# Tuning a minibinder against an HTH iclR-type domain-containing protein

The target is an HTH iclR-type domain-containing protein from Actinomycetota.

Target sequence: MDISAERRYAEEAGVVLAGMGMPLAYGKLLGWLLICTPAAQSGAELSTALGLSKGSVSAGLRTLESSGLVRRVAMPGRRGSFYEMTPDAMTQAAGSEKFTLFRELMDRGLEVIGGEQAPGADRLRTTRDFYAFIEAEMPKLIDRFRTEQRGRSDG

Starting binder sequence: MSKKEIAAEFLKKLIKILENSNGDLSVLLDVAKELLKIADEFKDSDDEDLKEFVKSAKALAKYIASSGNPNRFKNMKFLLKFYVEVLED

Predicted starting complex, target first:
């Protein structure tokens, strides 16, 4: 049986993510979309490339899309839905939106128990302060990364 | 019922048990044991979806056995619902 290096990579990605508790099909789809050419793939192309049923591909793509790792794109002159890795998926996943929500949740918790000095407030303050720190610092790290990437591309 | 539909019905029963567990770790471990029994029942299937399910179920059971991760309930629930959807399609 001949398996392309690309399919073997997708199988490896499936195993790695399964070791983290994810379904095998989910990781296979992610691995394939990381390395495929062209970057945009239809569900039928993914099914053929990975030997996955249309149901597995549909379920996996829905999950990847809802998490922001994959996006639906239009392909002029072609019918159907196409999918590709979201540009900046990893830096966007590291973005501050969820950290803001968690910090605000900690602030609300402090209000419920009676404020910053209430009994039991230490765990809420510590957690809030961590997310506030990450909120402030993560954009700086992402910007530094993007600056280094532009320098590499210009070089 | 097809083998895929039978498997999906078993998984739906596990989902209900897990949802009624109120986060009890012993229930999670029991669900993992039952998941492996279901996977063993279908291990010789020629169907690609059942083959993927069997592999995923074994990997998840290993993850649950070796992980202290508090997200283990979420991972089990996700896998079960994912494969119910796949196997009913």
């Amino acid at each position: 049986m001949d398996i392309s290096a690309e399919r073997r990579y997708a199988e490896e990605a499936g195993v790695v993510l399964a070791g983290m508790g994810m379904p095998l099909a989910y990781g296979k789809l992610l691995g394939w979309l990381l390395i495929c050419t062209p970057a945009a793939q239809s569900g039928a192309e993914l099914s053929t490339a990975l030997g996955l049923s249309k149901g597995s591909v549909s379920a996996g793509l829905r999950t990847l899309e809802s998490s922001g790792l994959v996006r639906r794109v239009a392909m002029p002159g072609r019918r159907g839905s196409f999918y590709e890795m979201t540009p900046d998926a990893m830096t966007q996943a590291a973005g501050s939106e969820k950290f803001t929500l968690f910090r605000e949740l900690m602030d609300r918790g402090l209000e419920v128990i009676g404020g910053e000095q209430a009994p039991g407030a230490d765990r809420l303050r510590t957690t809030r302060d961590f997310y506030a720190f990450i909120e402030a610092e993560m954009p700086k790290l992402i910007d530094r990364f993007r600056t280094e990437q532009r320098g590499r591309s210009d070089g | 019922m097809s083998k895929k539909e039978i498997a999906a019905e078993f998984l739906k029963k596990l989902i209900k048990i897990l949802e009624n567990s109120n986060g009890d770790l012993s229930v999670l471990l029991d669900v993992a044991k039952e998941l492996l029994k279901i996977a063993d029942e279908f291990k010789d299937s020629d169907d690609e979806d059942l083959k993927e399910f069997v592999k995923s179920a074994k990997a998840l059971a290993k993850y649950i056995a070796s992980s202290g991760n508090p997200n283990r309930f979420k991972n089990m629930k996700f896998l079960l619902k994912f494969y119910v959807e796949v196997l009913e399609d």

Every structure here, and every judgment of how a mutation affects binding, is computed rather than measured.

## The binder's third and fourth helices

Does Y83M raise, lower or preserve binding to the target?

Result: It lowers predicted binding. In the parent sequence, the best design so far, Tyr83 in the binder's fourth helix rests against target Pro23. Aromatic rings stack well on proline, and a flexible methionine may be a poor substitute. The variant has no reliably modelled pose, so its contacts are unknown.

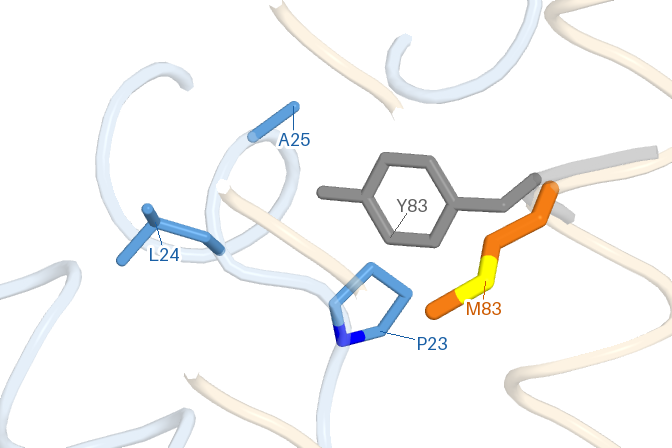
Y83M near target Pro23, Leu24 and Ala25, with the old side chain in gray, the new one in orange and target residues in blue. These views use one predicted model apiece and draw its polar contacts as dashes; the discussion ignores those that don't recur across predictions.

Does D49N weaken or strengthen binding?

Result: It weakens binding in the prediction. Binder Asp49, in the third helix, hydrogen-bonds to target Ser53 and Ser56. Asparagine is similar in size but neutral, which suggests that these hydroxyls prefer a charged acceptor.

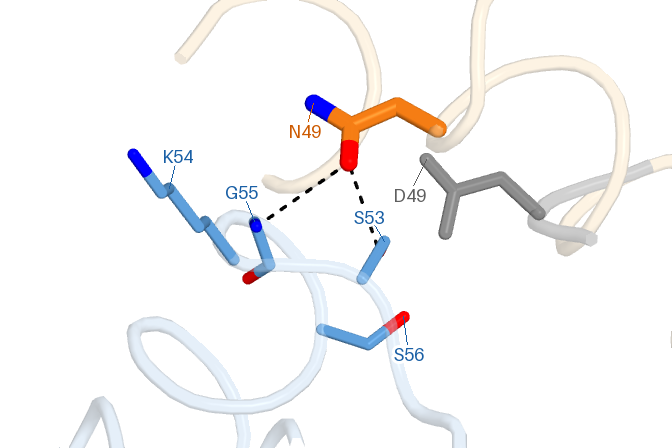
D49N beside target Ser53, Gly55 and Ser56.

Does binding rise after D49Y and N75Q together?

Result: No, it is predicted to fall sharply. A bulky ring replaces the carboxylate facing the target serines, while binder Asn75, which lies against target Gly21 from the fourth helix, gives way to a longer side chain. Either could crowd the interface, and their effects cannot be separated.

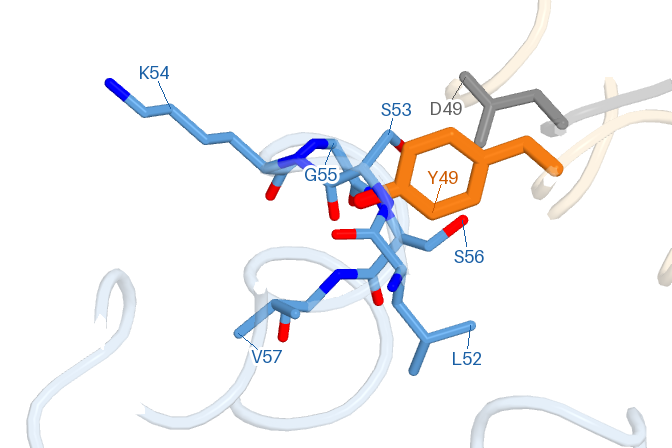
D49Y laid onto the parent's pose, near target Ser53 and Ser56.

Is binding raised, lowered or preserved by D49I with E52D?

Result: Computed binding is lowered. Isoleucine cannot make the side-chain hydrogen bonds of binder Asp49. One turn along the helix, binder Glu52 forms a salt bridge with target Lys28, which the shorter aspartate may struggle to reach. Either mutation could be responsible.

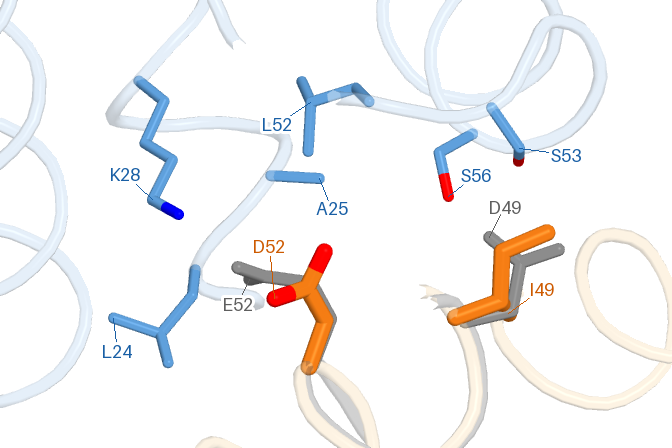
D49I and E52D laid onto the parent's pose, near target Lys28, Ser53 and Ser56.

Do N75W and F78M together weaken or strengthen binding?

Result: They greatly weaken modelled binding. Binder Phe78, in the fourth helix, nestles against target Met22, Pro23 and Thr63. Methionine may cover that patch less well, and tryptophan may be too large beside target Gly21, though neither mutation is tested alone.

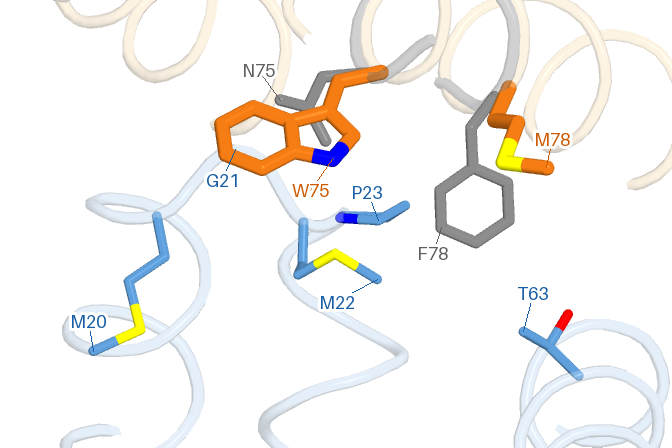
N75W and F78M laid onto the parent's pose, near target Gly21, Met22, Pro23 and Thr63.

Does binding rise after E48S and F82E?

Result: No, predicted binding falls steeply. Binder Glu48, in the third helix, only grazes target Gly51, whereas binder Phe82, in the fourth, sits among target Pro23, Ala25, Ala59 and Gly60. Burying a charge in that nonpolar patch is plausibly costly, although E48S may also contribute.

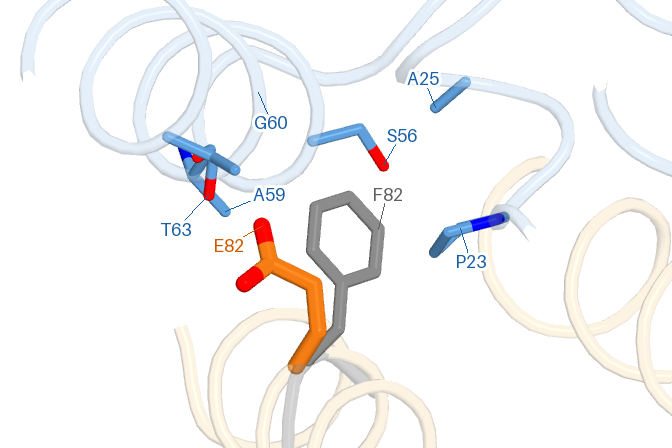
F82E laid onto the parent's pose, among target Pro23, Ala25, Ala59 and Gly60.

## The scaffold and the rim of the interface

Do A32I and K43E together raise, lower or preserve binding?

Result: They lower it in the prediction. Neither binder Ala32, in the second helix, nor binder Lys43, in a loop, keeps contact with the target, so contacts do not explain the loss. An effect on the binder's own fold is possible.

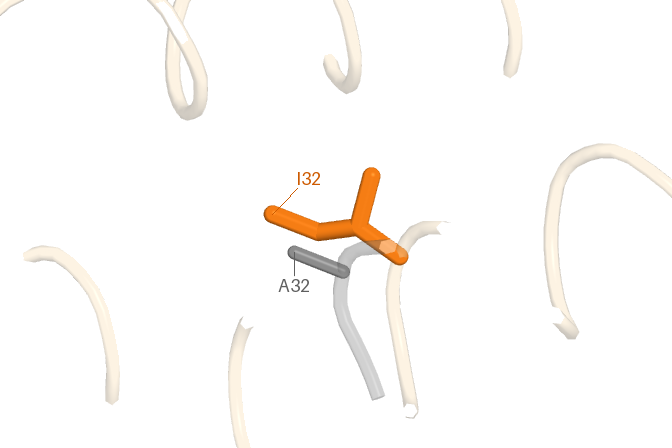
A32I, with no target residue close enough to be drawn.

Does combining F10K with D89S weaken or strengthen binding?

Result: It greatly strengthens predicted binding, and this variant becomes the parent sequence. Binder position 10, in the first helix, has no lasting target contact before or after. At the binder's C-terminus, Asp89 leans on target Gly55 and hydrogen-bonds to its backbone, while Ser89 only brushes it.

Elsewhere, binder Asp49 trades its bond to target Ser56 for one to the Gly55 backbone, binder Leu79 meets target Gly21 and Met22, and binder Lys55 and Ser56 let go of target Leu24. These shifts do not clearly explain the gain, and neither mutation can take the credit alone.

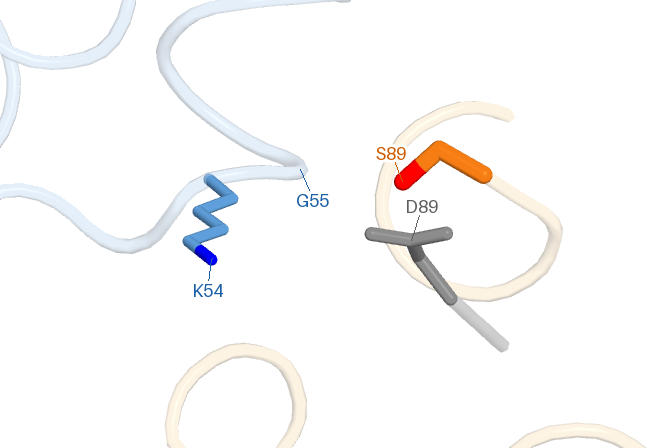
D89S beside target Lys54 and Gly55.

Does binding rise after K55I?

Result: Yes, it is predicted to rise, and the mutation is carried forward. Binder Lys55, in the third helix, has no stable target contact in the parent sequence, whereas Ile55 packs against target Leu24. Pairing these branched, nonpolar side chains probably helps seat the helix.

Binder Glu52 now touches Leu24 too, and binder Ser56 regains its bond to that residue's backbone. Binder Asp49 switches back from target Gly55 to target Ser56, and binder Leu79 leaves target Gly21 and Met22.

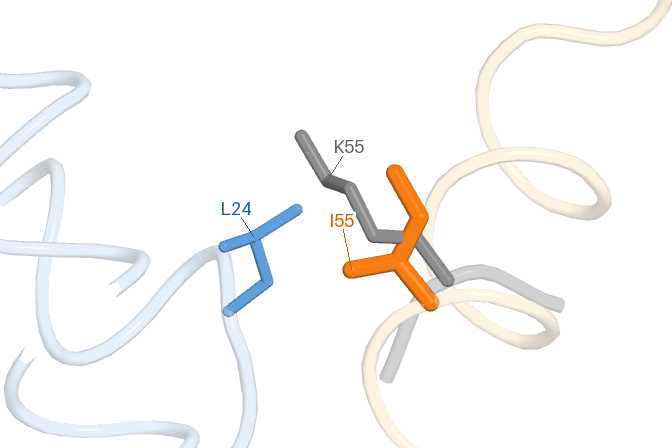
K55I beside target Leu24, with the old binder laid onto the new pose.

Does N71F raise, lower or preserve binding?

Result: It roughly preserves computed binding and is not adopted. Asn71, in a binder loop, has no persistent target partner, while Phe71 reaches target Phe102. An added aromatic contact does not necessarily improve a design.

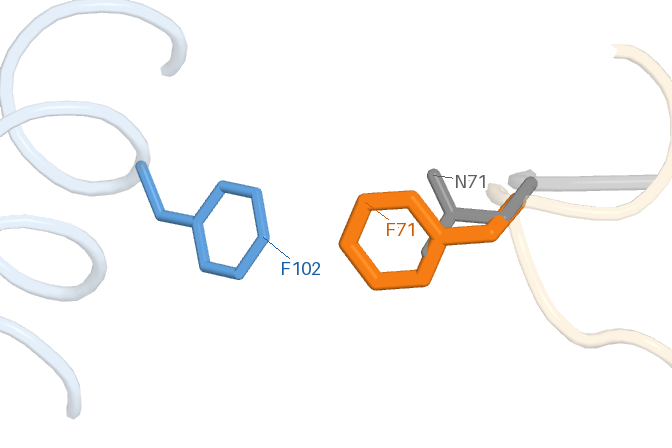
N71F beside target Phe102.

## The central contacts and the surface around them

Does F82Q weaken or strengthen binding?

Result: It severely weakens predicted binding, and the variant cannot be placed with confidence. The binder loses the ring that covers target Pro23, Ala25, Ala59 and Gly60. Glutamine is neutral, so charge alone cannot account for both variants at this position; the patch seems to need a large hydrophobic partner.

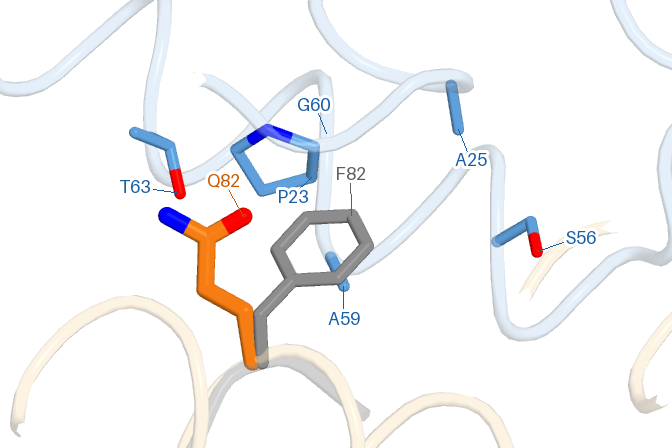
F82Q laid onto the parent's pose, among target Pro23, Ala25, Ala59 and Gly60.

Does binding rise after K4R and K74E?

Result: Yes, modelled binding rises, and both mutations join the parent sequence. Binder positions 4 and 74, in the first and fourth helices, make no sustained target contact before or after, leaving the gain unexplained by contacts. Altered surface charge or helix stability might contribute.

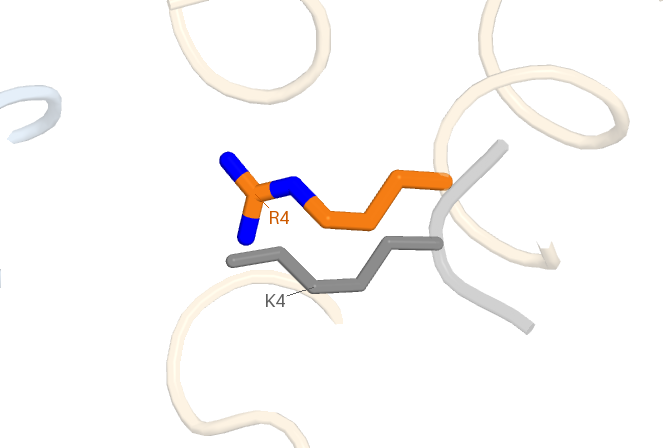
K4R, with no target residue near enough to show.

Is binding raised, lowered or preserved by G23N?

Result: It is predicted to be about preserved, and the parent sequence stays. Neither glycine nor asparagine engages the target from this binder loop. Asparagine often tolerates the backbone turns that glycine adopts, which may explain the indifference.

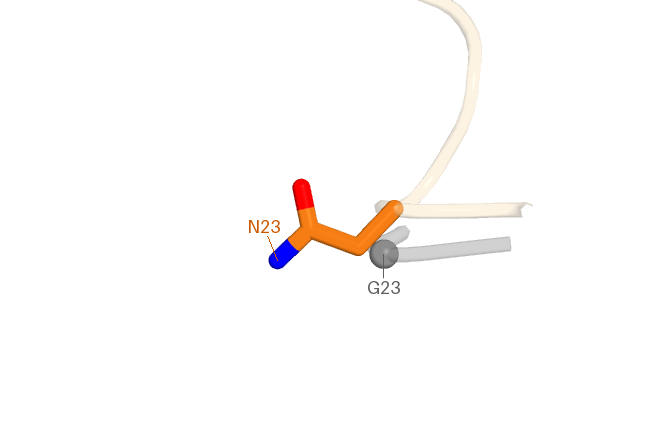
G23N, with no target residue within drawing range.

Does E52Y weaken or strengthen binding?

Result: It greatly weakens computed binding. In the parent sequence, binder Glu52 lies against target Leu24, hydrogen-bonds to the backbone of target Ala25 and pairs with target Lys28. Tyrosine lacks the charge for that salt bridge and may fit poorly, though no dependable pose is available to check.

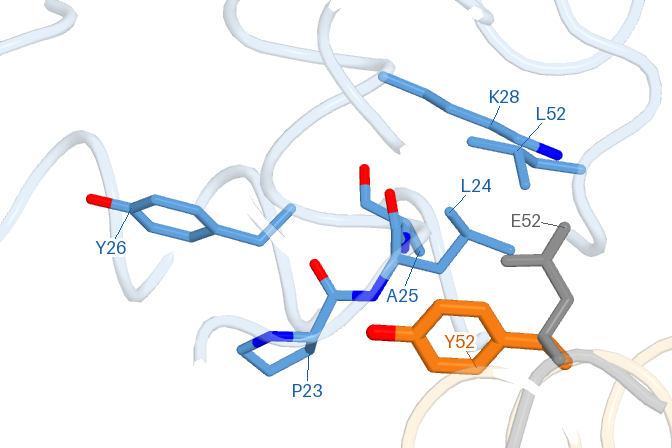
E52Y laid onto the parent's pose, near target Leu24, Ala25 and Lys28.

Does binding rise after N22G?

Result: No, predicted binding stays about flat, and the mutation is not kept. Binder position 22 is in a loop and holds no target contact with either residue, consistent with the lack of change.

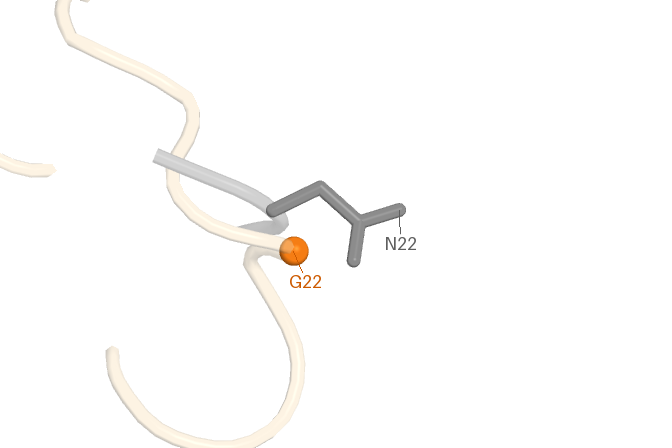
N22G, with no target residue close enough to appear.

Do E52Q and M76V together raise, lower or preserve binding?

Result: They sharply lower predicted binding. Binder Gln52 still touches target Leu24 but loses the Ala25 hydrogen bond and the Lys28 salt bridge. Binder position 76, in the fourth helix, has no steady target partner either way.

Binder Leu79 gains contact with target Pro23, but binder Leu60, Asn75 and Glu85 lose contacts with target Gly21, Met20 and Ala59, respectively. The missing carboxylate is a plausible cause, in line with E52Y, although M76V may share responsibility.

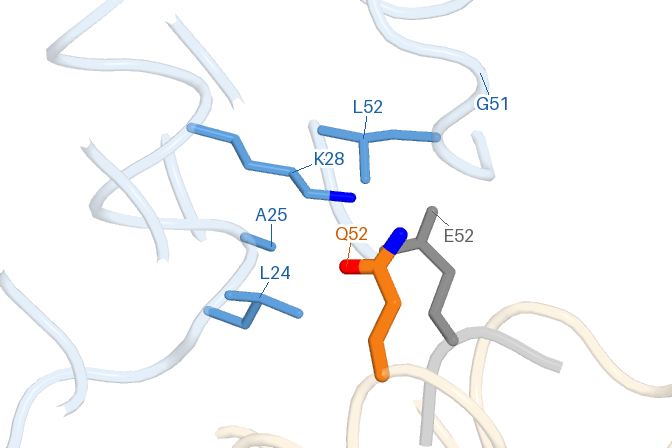
E52Q near target Leu24, Ala25 and Lys28.

## The whole interface

The best design carries K4R, F10K, K55I, K74E and D89S, and is predicted to bind far better than the starting binder.

Final binder sequence: MSKREIAAEKLKKLIKILENSNGDLSVLLDVAKELLKIADEFKDSDDEDLKEFVISAKALAKYIASSGNPNRFENMKFLLKFYVEVLES

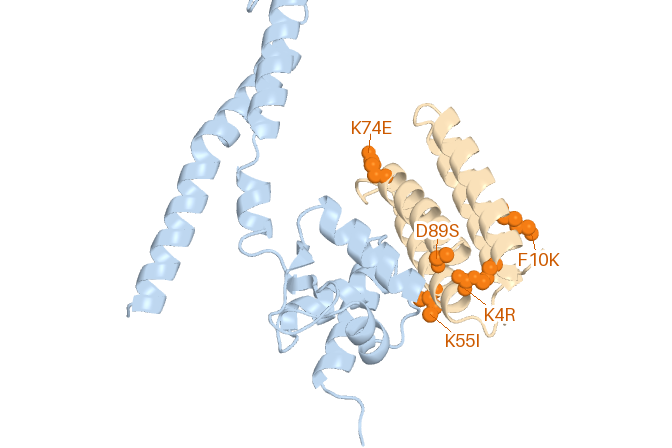
The final complex, with the target in pale blue, the binder in pale orange and side chains that differ from the start as orange spheres.

The predictions favor a binder that lays aromatic side chains around target Pro23. The clearest evidence is for binder Phe82 and Tyr83, each mutated alone, while support for Phe78 comes from a paired mutation. On the third helix, they favor aspartate at binder position 49 for target Ser53 and Ser56, glutamate at 52 for target Lys28 and the Ala25 backbone, and a nonpolar isoleucine at 55 for target Leu24.

They also favor keeping F10K with D89S and K4R with K74E, although these gains are known only as pairs and have no clear structural explanation. They argue against polar residues at binder position 82, giving up the ring at 83, removing the negative charge at 49 or 52 and, more tentatively, enlarging binder Asn75 where it meets target Gly21.